The target was a TIGR04206 family protein from Halarchaeum.

Target sequence: MPRRRVVRRLLVLLLVGLPPWTVIRWTNPGGSVGYDSYFAYGLGTLFGPLGRHFTLLPTYLDHAVVTTYWQQAWPTGAFLYACALASVALGLIGREDRRVTAGLLGMAGAAELLHAVGLVHHNPRLLVLPIGTVLLWGVALARYRDALRRLVFVSPKAPN

Starting minibinder sequence: SKWPEKFFKNNPTFKFFIGIFLLLYLNSKKLDNLDGDEDDKESKEFTEKEEKIILDFLKKAFQ

Modelled complex:
Amino acid sequence: MPRRRVVRRLLVLLLVGLPPWTVIRWTNPGGSVGYDSYFAYGLGTLFGPLGRHFTLLPTYLDHAVVTTYWQQAWPTGAFLYACALASVALGLIGREDRRVTAGLLGMAGAAELLHAVGLVHHNPRLLVLPIGTVLLWGVALARYRDALRRLVFVSPKAPN
Amino acid sequence: SKWPEKFFKNNPTFKFFIGIFLLLYLNSKKLDNLDGDEDDKESKEFTEKEEKIILDFLKKAFQ
């Protein structure tokens, strides 16, 4: 595969990691609204009790008690995405396994969906947007469709 | 105090998703070996080693 095409796919995947993956809107008792945005790299809060603040994911993991499945799902998806980035980067030396990348993106998207579903399940008053799932699965289906098919659906090689 | 230790030791959710991925991947590689030529015995042996390691990991993760 040409090196230029690998760099383009890496850049596309990096761009997927820039927007928030889960956006939560909640309504305060006074009628005002607040937002939490879960990024691949951290958690941002807008219009909370302490105003605007942001916590990097490593700092969050050092201080938070992360014991529930949905709280664990967010950093799980972020880590699987980081592994997918590393897998695409191996394409610069011709060592990418496209099924590994496709599987990691699929699992990262599923983990972020579990994060969103768990949030809604435990607080149904939240408006939760699973943006990361859409982006991660979108890349898998757009760029890795054949690899994803071979991973999930068994197809024999060419018949003899 | 280290976040990697907290994330990898006490995260059943991570073990679940990585476990599913590894099972799907190894199954897909086994089918490549069955569909390949007869000289793929080394690939089959490597896949079986990987399968054993993954099964041992899953036993520890889900006991």
């Amino acid at each position: 595969m040409p090196r230029r095409r690998v760099v383009r796919r890496l850049l596309v995947l990096l761009l997927v990691g820039l927007p928030p993956w889960t956006v939560i809107r909640w309504t305060n008792p006074g009628g005002s609204v607040g937002y939490d945005s879960y990024f691949a790299y951290g958690l941002g809060t807008l219009f909370g009790p302490l105003g605007r603040h942001f916590t990097l994911l490593p700092t969050y993991l050092d201080h938070a008690v992360v014991t529930t499945y949905w709280q664990q799902a967010w950093p799980t998806g972020a880590f699987l995405y980081a592994c997918a980035l590393a897998s695409v980067a191996l394409g610069l030396i011709g060592r990418e396994d496209r099924r590994v990348t496709a599987g990691l993106l699929g699992m990262a998207g599923a983990a972020e969906l579990l994060h969103a579903v768990g949030l809604v399940h435990h607080n149904p008053r939240l408006l939760v947007l699973p943006i990361g799932t859409v982006l991660l699965w979108g890349v898998a289906l757009a760029r890795y469709r054949d690899a994803l098919r071979r991973l999930v659906f068994v197809s024999p090689k060419a018949p003899n | 105090s280290k976040w990697p230790e907290k994330f990898f030791k006490n995260n059943p959710t991570f073990k679940f998703f990585i476990g599913i991925f590894l099972l799907l991947y190894l199954n897909s590689k086994k089918l490549d070996n069955l569909d390949g030529d007869e000289d793929d015995k080394e690939s089959k042996e490597f896949t079986e080693k990987e399968e054993k390691i993954i099964l041992d990991f899953l036993k520890k993760a889900f006991q």

Every structure and binding outcome here came from a computed prediction, not a measurement.

## Mutant 1: F7Y

In silico, F7Y lowered affinity relative to the starting design, which remained the incumbent. Phe7, in the binder's first helix, had rested against target Pro75, Thr76 and Phe79. Tyrosine traded Phe79 for Leu61 and hydrogen-bonded to Pro75 and Thr76, while binder Asn11 lost its bond to Thr76. The added hydroxyl may have displaced a more useful polar partner.

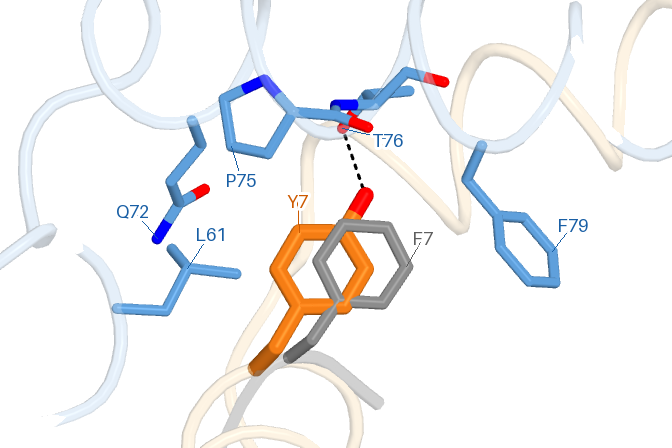
F7Y, with the old side chain gray, the new one orange, and target Leu61, Gln72, Pro75, Thr76 and Phe79 blue. In every panel, a dashed line is a polar contact in that particular model; only those that persist from model to model count as bonds in the text.

## Mutant 2: I20R

If tested, I20R was expected to come out about level with the incumbent, and it was not kept. In the binder's second helix, arginine lay against target Met107 as isoleucine had, and binder Phe17 also reached Met107. Arginine's hydrocarbon stem probably stood in for the aliphatic side chain.

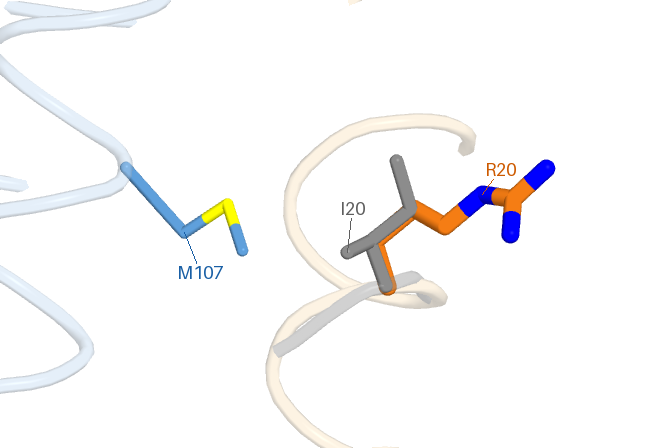
I20R beside target Met107.

## Mutant 3: F17Y

Predicted affinity after F17Y stood far below the incumbent's. Phe17, in the binder's second helix, had nestled among target Thr76, Ala110, Ala111 and Leu114. The mutant could not be placed reliably, leaving its contacts unknown, but burying a hydroxyl in this largely nonpolar patch was plausibly costly.

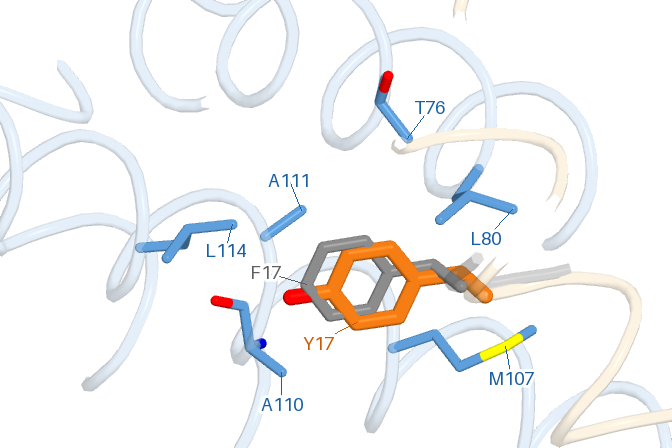
F17Y among target Thr76, Leu80, Met107, Ala110, Ala111 and Leu114.

## Mutant 4: F7L/L24F

The F7L/L24F mutant's modelled binding roughly paralleled the incumbent's, so the pair was dropped. Binder Leu7 kept target Pro75 and Phe79 but lost Thr76, while binder Lys6 added contacts with Leu61 and Ala64. In the second helix, Phe24 reached target Val152 as well as Leu151. The mutations could have been individually neutral or could have offset each other.

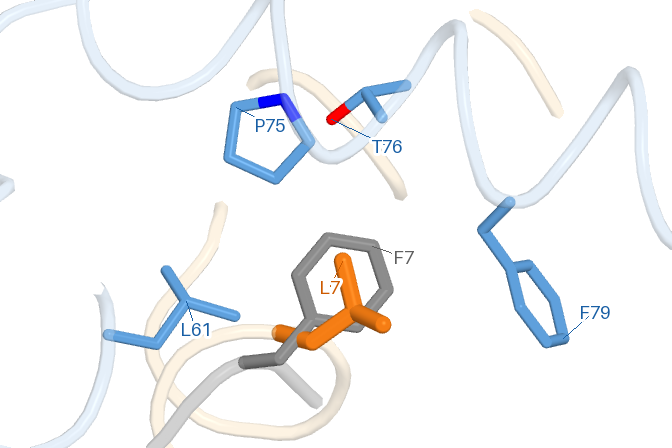
F7L near target Leu61, Pro75, Thr76 and Phe79.

## Mutant 5: I20L

In silico, I20L left affinity essentially unaltered, and the incumbent stayed. Leucine preserved the contact with target Met107, which binder Phe17 again picked up. Position 20 seemed indifferent to where its side chain branched.

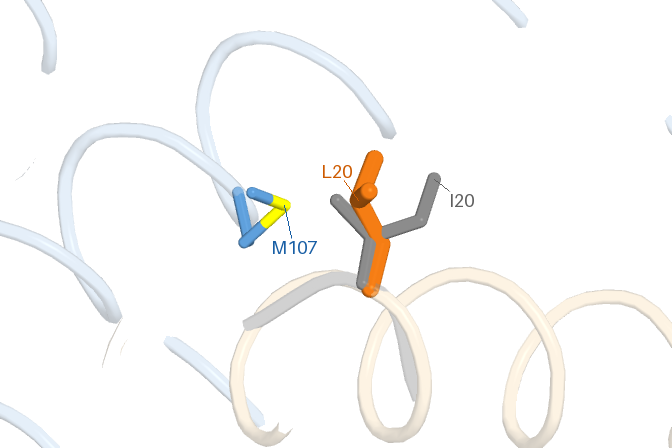
I20L beside target Met107.

## Mutant 6: S1P

S1P was predicted to finish about even with the incumbent and was not adopted. Serine and proline alike only grazed target Asp62 from the binder's N-terminus, so there was probably little to gain or lose.

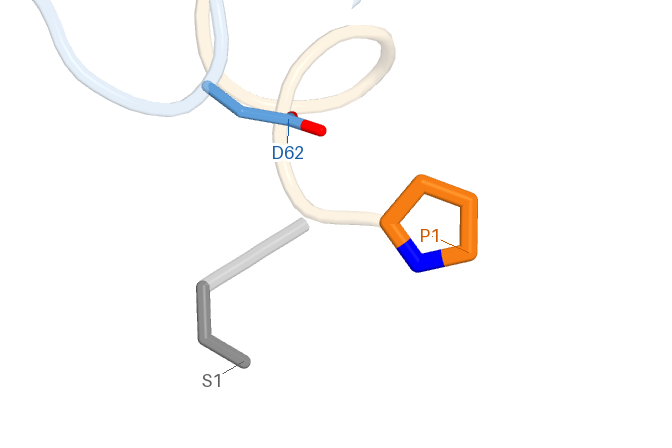
S1P near target Asp62, with the old binder superimposed on the new pose.

## Mutant 7: W3F/T13L

Computed affinity after W3F/T13L fell far below that of the incumbent. Trp3, in the binder's first helix, had leaned on target Pro58 and Leu61. Thr13, early in the second, had hydrogen-bonded to target Gln72 and touched Ala73. The mutations shrank an aromatic surface and removed a hydroxyl, but no dependable complex emerged, and neither could be blamed alone.

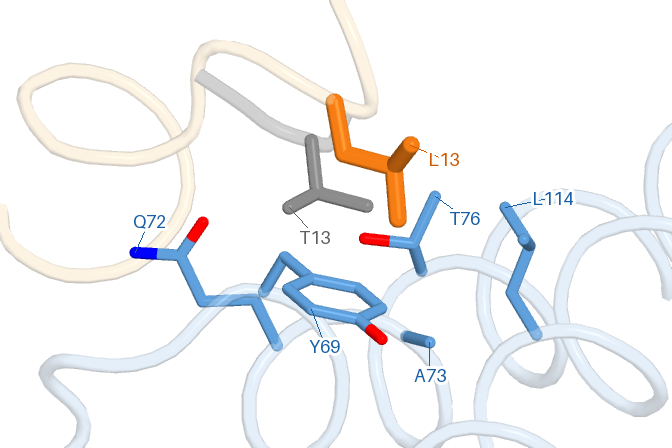
T13L among target Tyr69, Gln72, Ala73, Thr76 and Leu114.

## Mutant 8: N11R/L24I

In predicted binding, the N11R/L24I mutant greatly underperformed the incumbent. Asn11, in the loop between the binder's first two helices, had touched target Gln72 and hydrogen-bonded to Thr76, while binder Leu24 had met Leu151. The new arrangement was uncertain. Arginine may have been too long for asparagine's role, or beta-branched isoleucine may have suited the helix poorly.

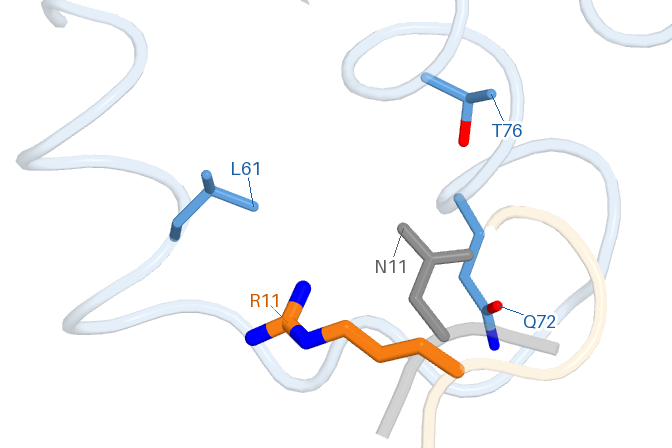
N11R near target Leu61, Gln72 and Thr76.

## Mutant 9: N11D/T13I

In silico, N11D/T13I sharply lowered affinity for the target. Aspartate removed the binder's amide donor near target Thr76 and added a charge, while isoleucine removed the hydroxyl near Gln72. Disrupted hydrogen bonding was a reasonable explanation, although there was no trustworthy pose to confirm it and the effects were not separated.

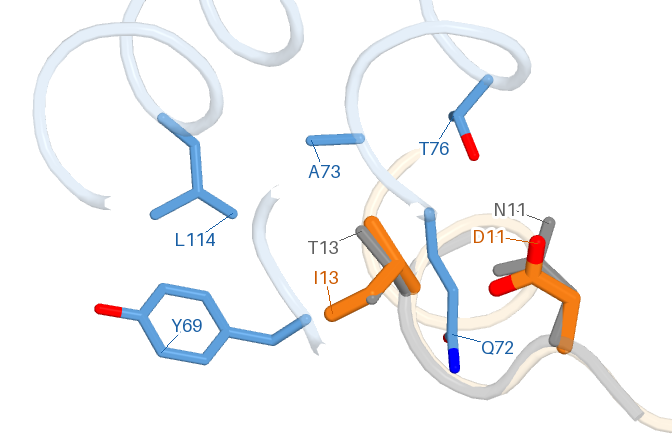
N11D/T13I with target Tyr69, Gln72, Ala73, Thr76 and Leu114.

## Mutant 10: F21I/D32Q

If tested, F21I/D32Q was expected to come out behind the incumbent. Both sites lay in the binder's second helix. Ile21 kept target Gly103 and Leu104 but exchanged Val100 for Met107. Binder Asp32 had formed salt bridges with target Arg99 and Arg150, whereas neutral glutamine only hydrogen-bonded to Arg99. Either the lost charge pairing or the lost ring could have been responsible.

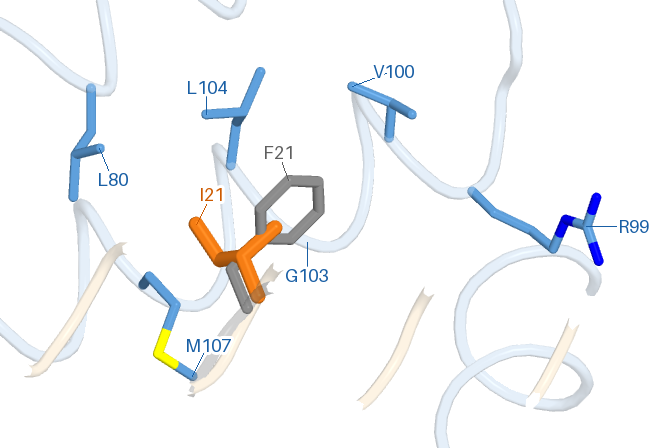
F21I near target Val100, Gly103, Leu104 and Met107.

## Mutant 11: T13Q

Modelled affinity after T13Q stood below the incumbent's. Glutamine gave up threonine's hydrogen bonds to target Gln72 and bonded instead to the backbone of Tyr69 and Ala73. Packing shifted along the helix, where binder Phe17 left target Leu114 for Met107. Polarity alone apparently did not suffice, and threonine's compact shape probably mattered too.

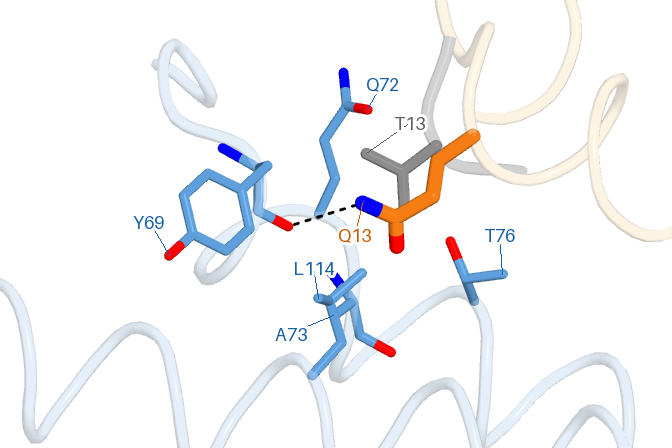
T13Q among target Tyr69, Gln72, Ala73, Thr76 and Leu114.

## Mutant 12: F14L

The F14L mutant outperformed the incumbent in predicted binding and took its place. In the binder's second helix, leucine touched target Thr76 and Phe79 just as phenylalanine had. Binder Phe17 exchanged target Thr76 for Met107, and binder Phe21 lost Leu104. The smaller side chain may have fitted more easily, but the contacts did not clearly explain the gain.

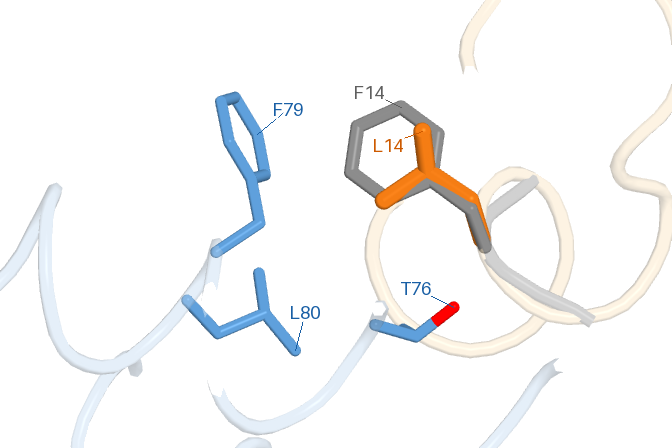
F14L beside target Thr76, Phe79 and Leu80.

## Mutant 13: F7L/D39R

In silico, F7L/D39R greatly raised affinity, and both mutations joined F14L in the incumbent. Binder Leu7 kept only target Pro75, while binder Lys6 gained contacts with Leu61 and Ala64, and binder Pro12 met Tyr69. In the third helix, Asp39 had lacked a steady partner, whereas arginine hydrogen-bonded to the backbone of target Ser155 and lay against Lys157. Its reach may have helped, but neither mutation was tried alone.

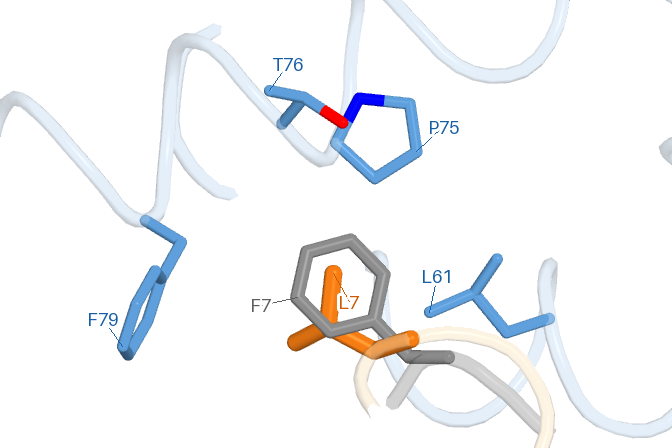
F7L with target Leu61, Pro75, Thr76 and Phe79.

## Mutant 14: L7W/T13N

L7W/T13N was predicted to finish far behind the incumbent. Tryptophan spread over target Leu61, Pro75, Thr76 and Phe79, but binder Lys6 lost its hold on Leu61 and Asp62. Binder Asn13 lacked threonine's hydrogen bonds to target Gln72. Crowding by the large ring, the missing bonds, or both may have outweighed the extra packing.

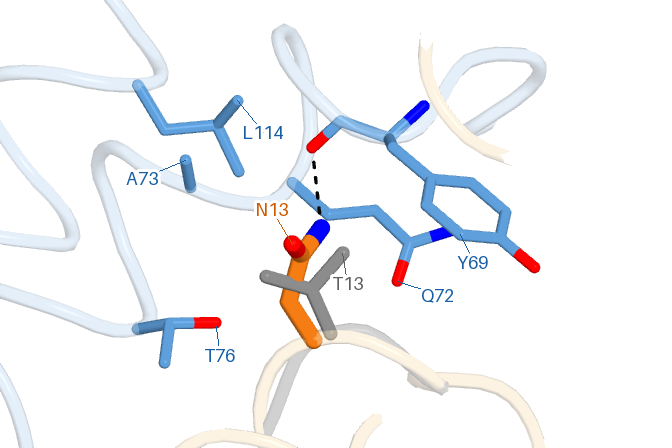
T13N among target Tyr69, Gln72, Ala73, Thr76 and Leu114.

## Mutant 15: S1R/L24M

Computed affinity after S1R/L24M stood about level with that of the incumbent, which was retained. Binder Ser1 had by then formed a hydrogen bond to target Asp62, which arginine merely brushed, and binder Lys6 also lost its bond there. Methionine added target Val152 to the Leu151 contact, with no evident net benefit.

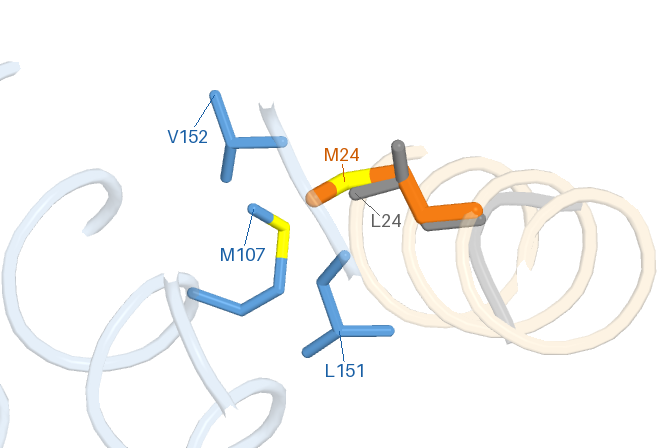
L24M near target Met107, Leu151 and Val152.

## Mutant 16: I20R/S43I

The I20R/S43I mutant surpassed the incumbent in modelled binding and replaced it. Binder Arg20 stayed against target Met107, while in the third helix Ile43 met target Phe153 where serine had touched Val154. Binder Asn10 regained a backbone bond to Gln72, and binder Arg39 lost its bond to Ser155. Since I20R alone had been neutral, nonpolar packing by Ile43 was the likelier cause, though that comparison came from an earlier incumbent.

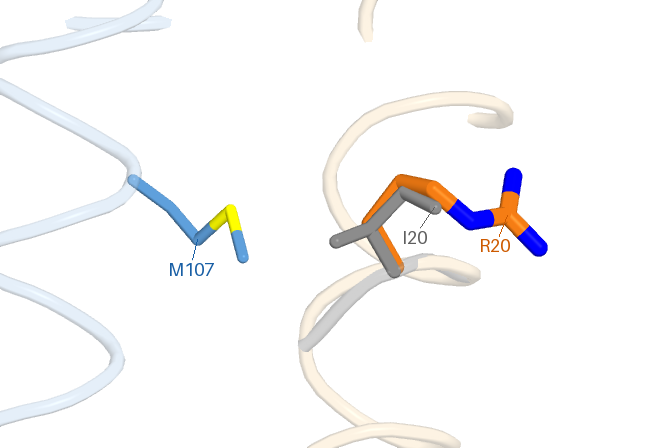
I20R next to target Met107.

## The resulting design

The best design carried F7L/F14L/I20R/D39R/S43I. It was predicted to bind far better than the start, and its interface was modelled with confidence.

Final sequence: SKWPEKLFKNNPTLKFFIGRFLLLYLNSKKLDNLDGDERDKEIKEFTEKEEKIILDFLKKAFQ

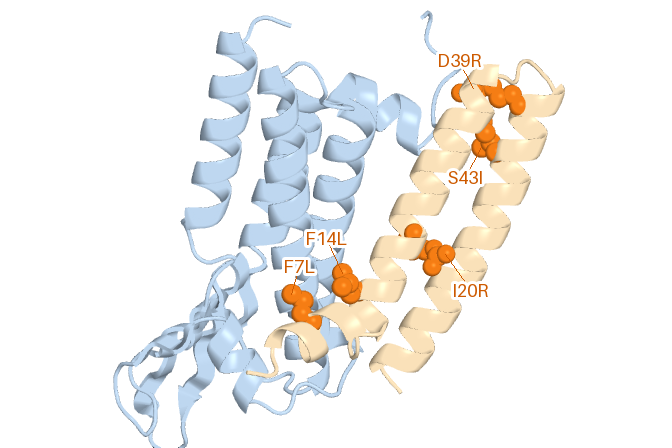
The final complex, with the target pale blue, the binder pale orange and the mutated side chains as orange spheres.

## What the target wanted

The predictions favored a nonpolar face along the binder's second helix: Leu14 against target Thr76 and Phe79, Phe17 among Met107, Ala110, Ala111 and Leu114, and Phe21 over Val100, Gly103 and Leu104. Leucine was preferred to phenylalanine at binder position 14, while position 20 accepted isoleucine, leucine or arginine.

They also favored short polar side chains, binder Asn11 and Thr13, facing target Gln72 and Thr76. Support for binder Asp32 opposite target Arg99 and Arg150 came only from paired mutations, as did support for binder Leu7, Arg39 and Ile43, which met target Pro75, Lys157 and Phe153 respectively. Binder Trp3 and Lys6 held the region around target Leu61, and binder Tyr25 and Ser28 engaged Arg99, but none was varied alone.

The predictions argued against tyrosine at binder positions 7 and 17 and against replacing Thr13, since every mutant that did so fell behind. Tryptophan at position 7 and replacements of binder Trp3 or Asn11 were also suspect, although each came with a second mutation.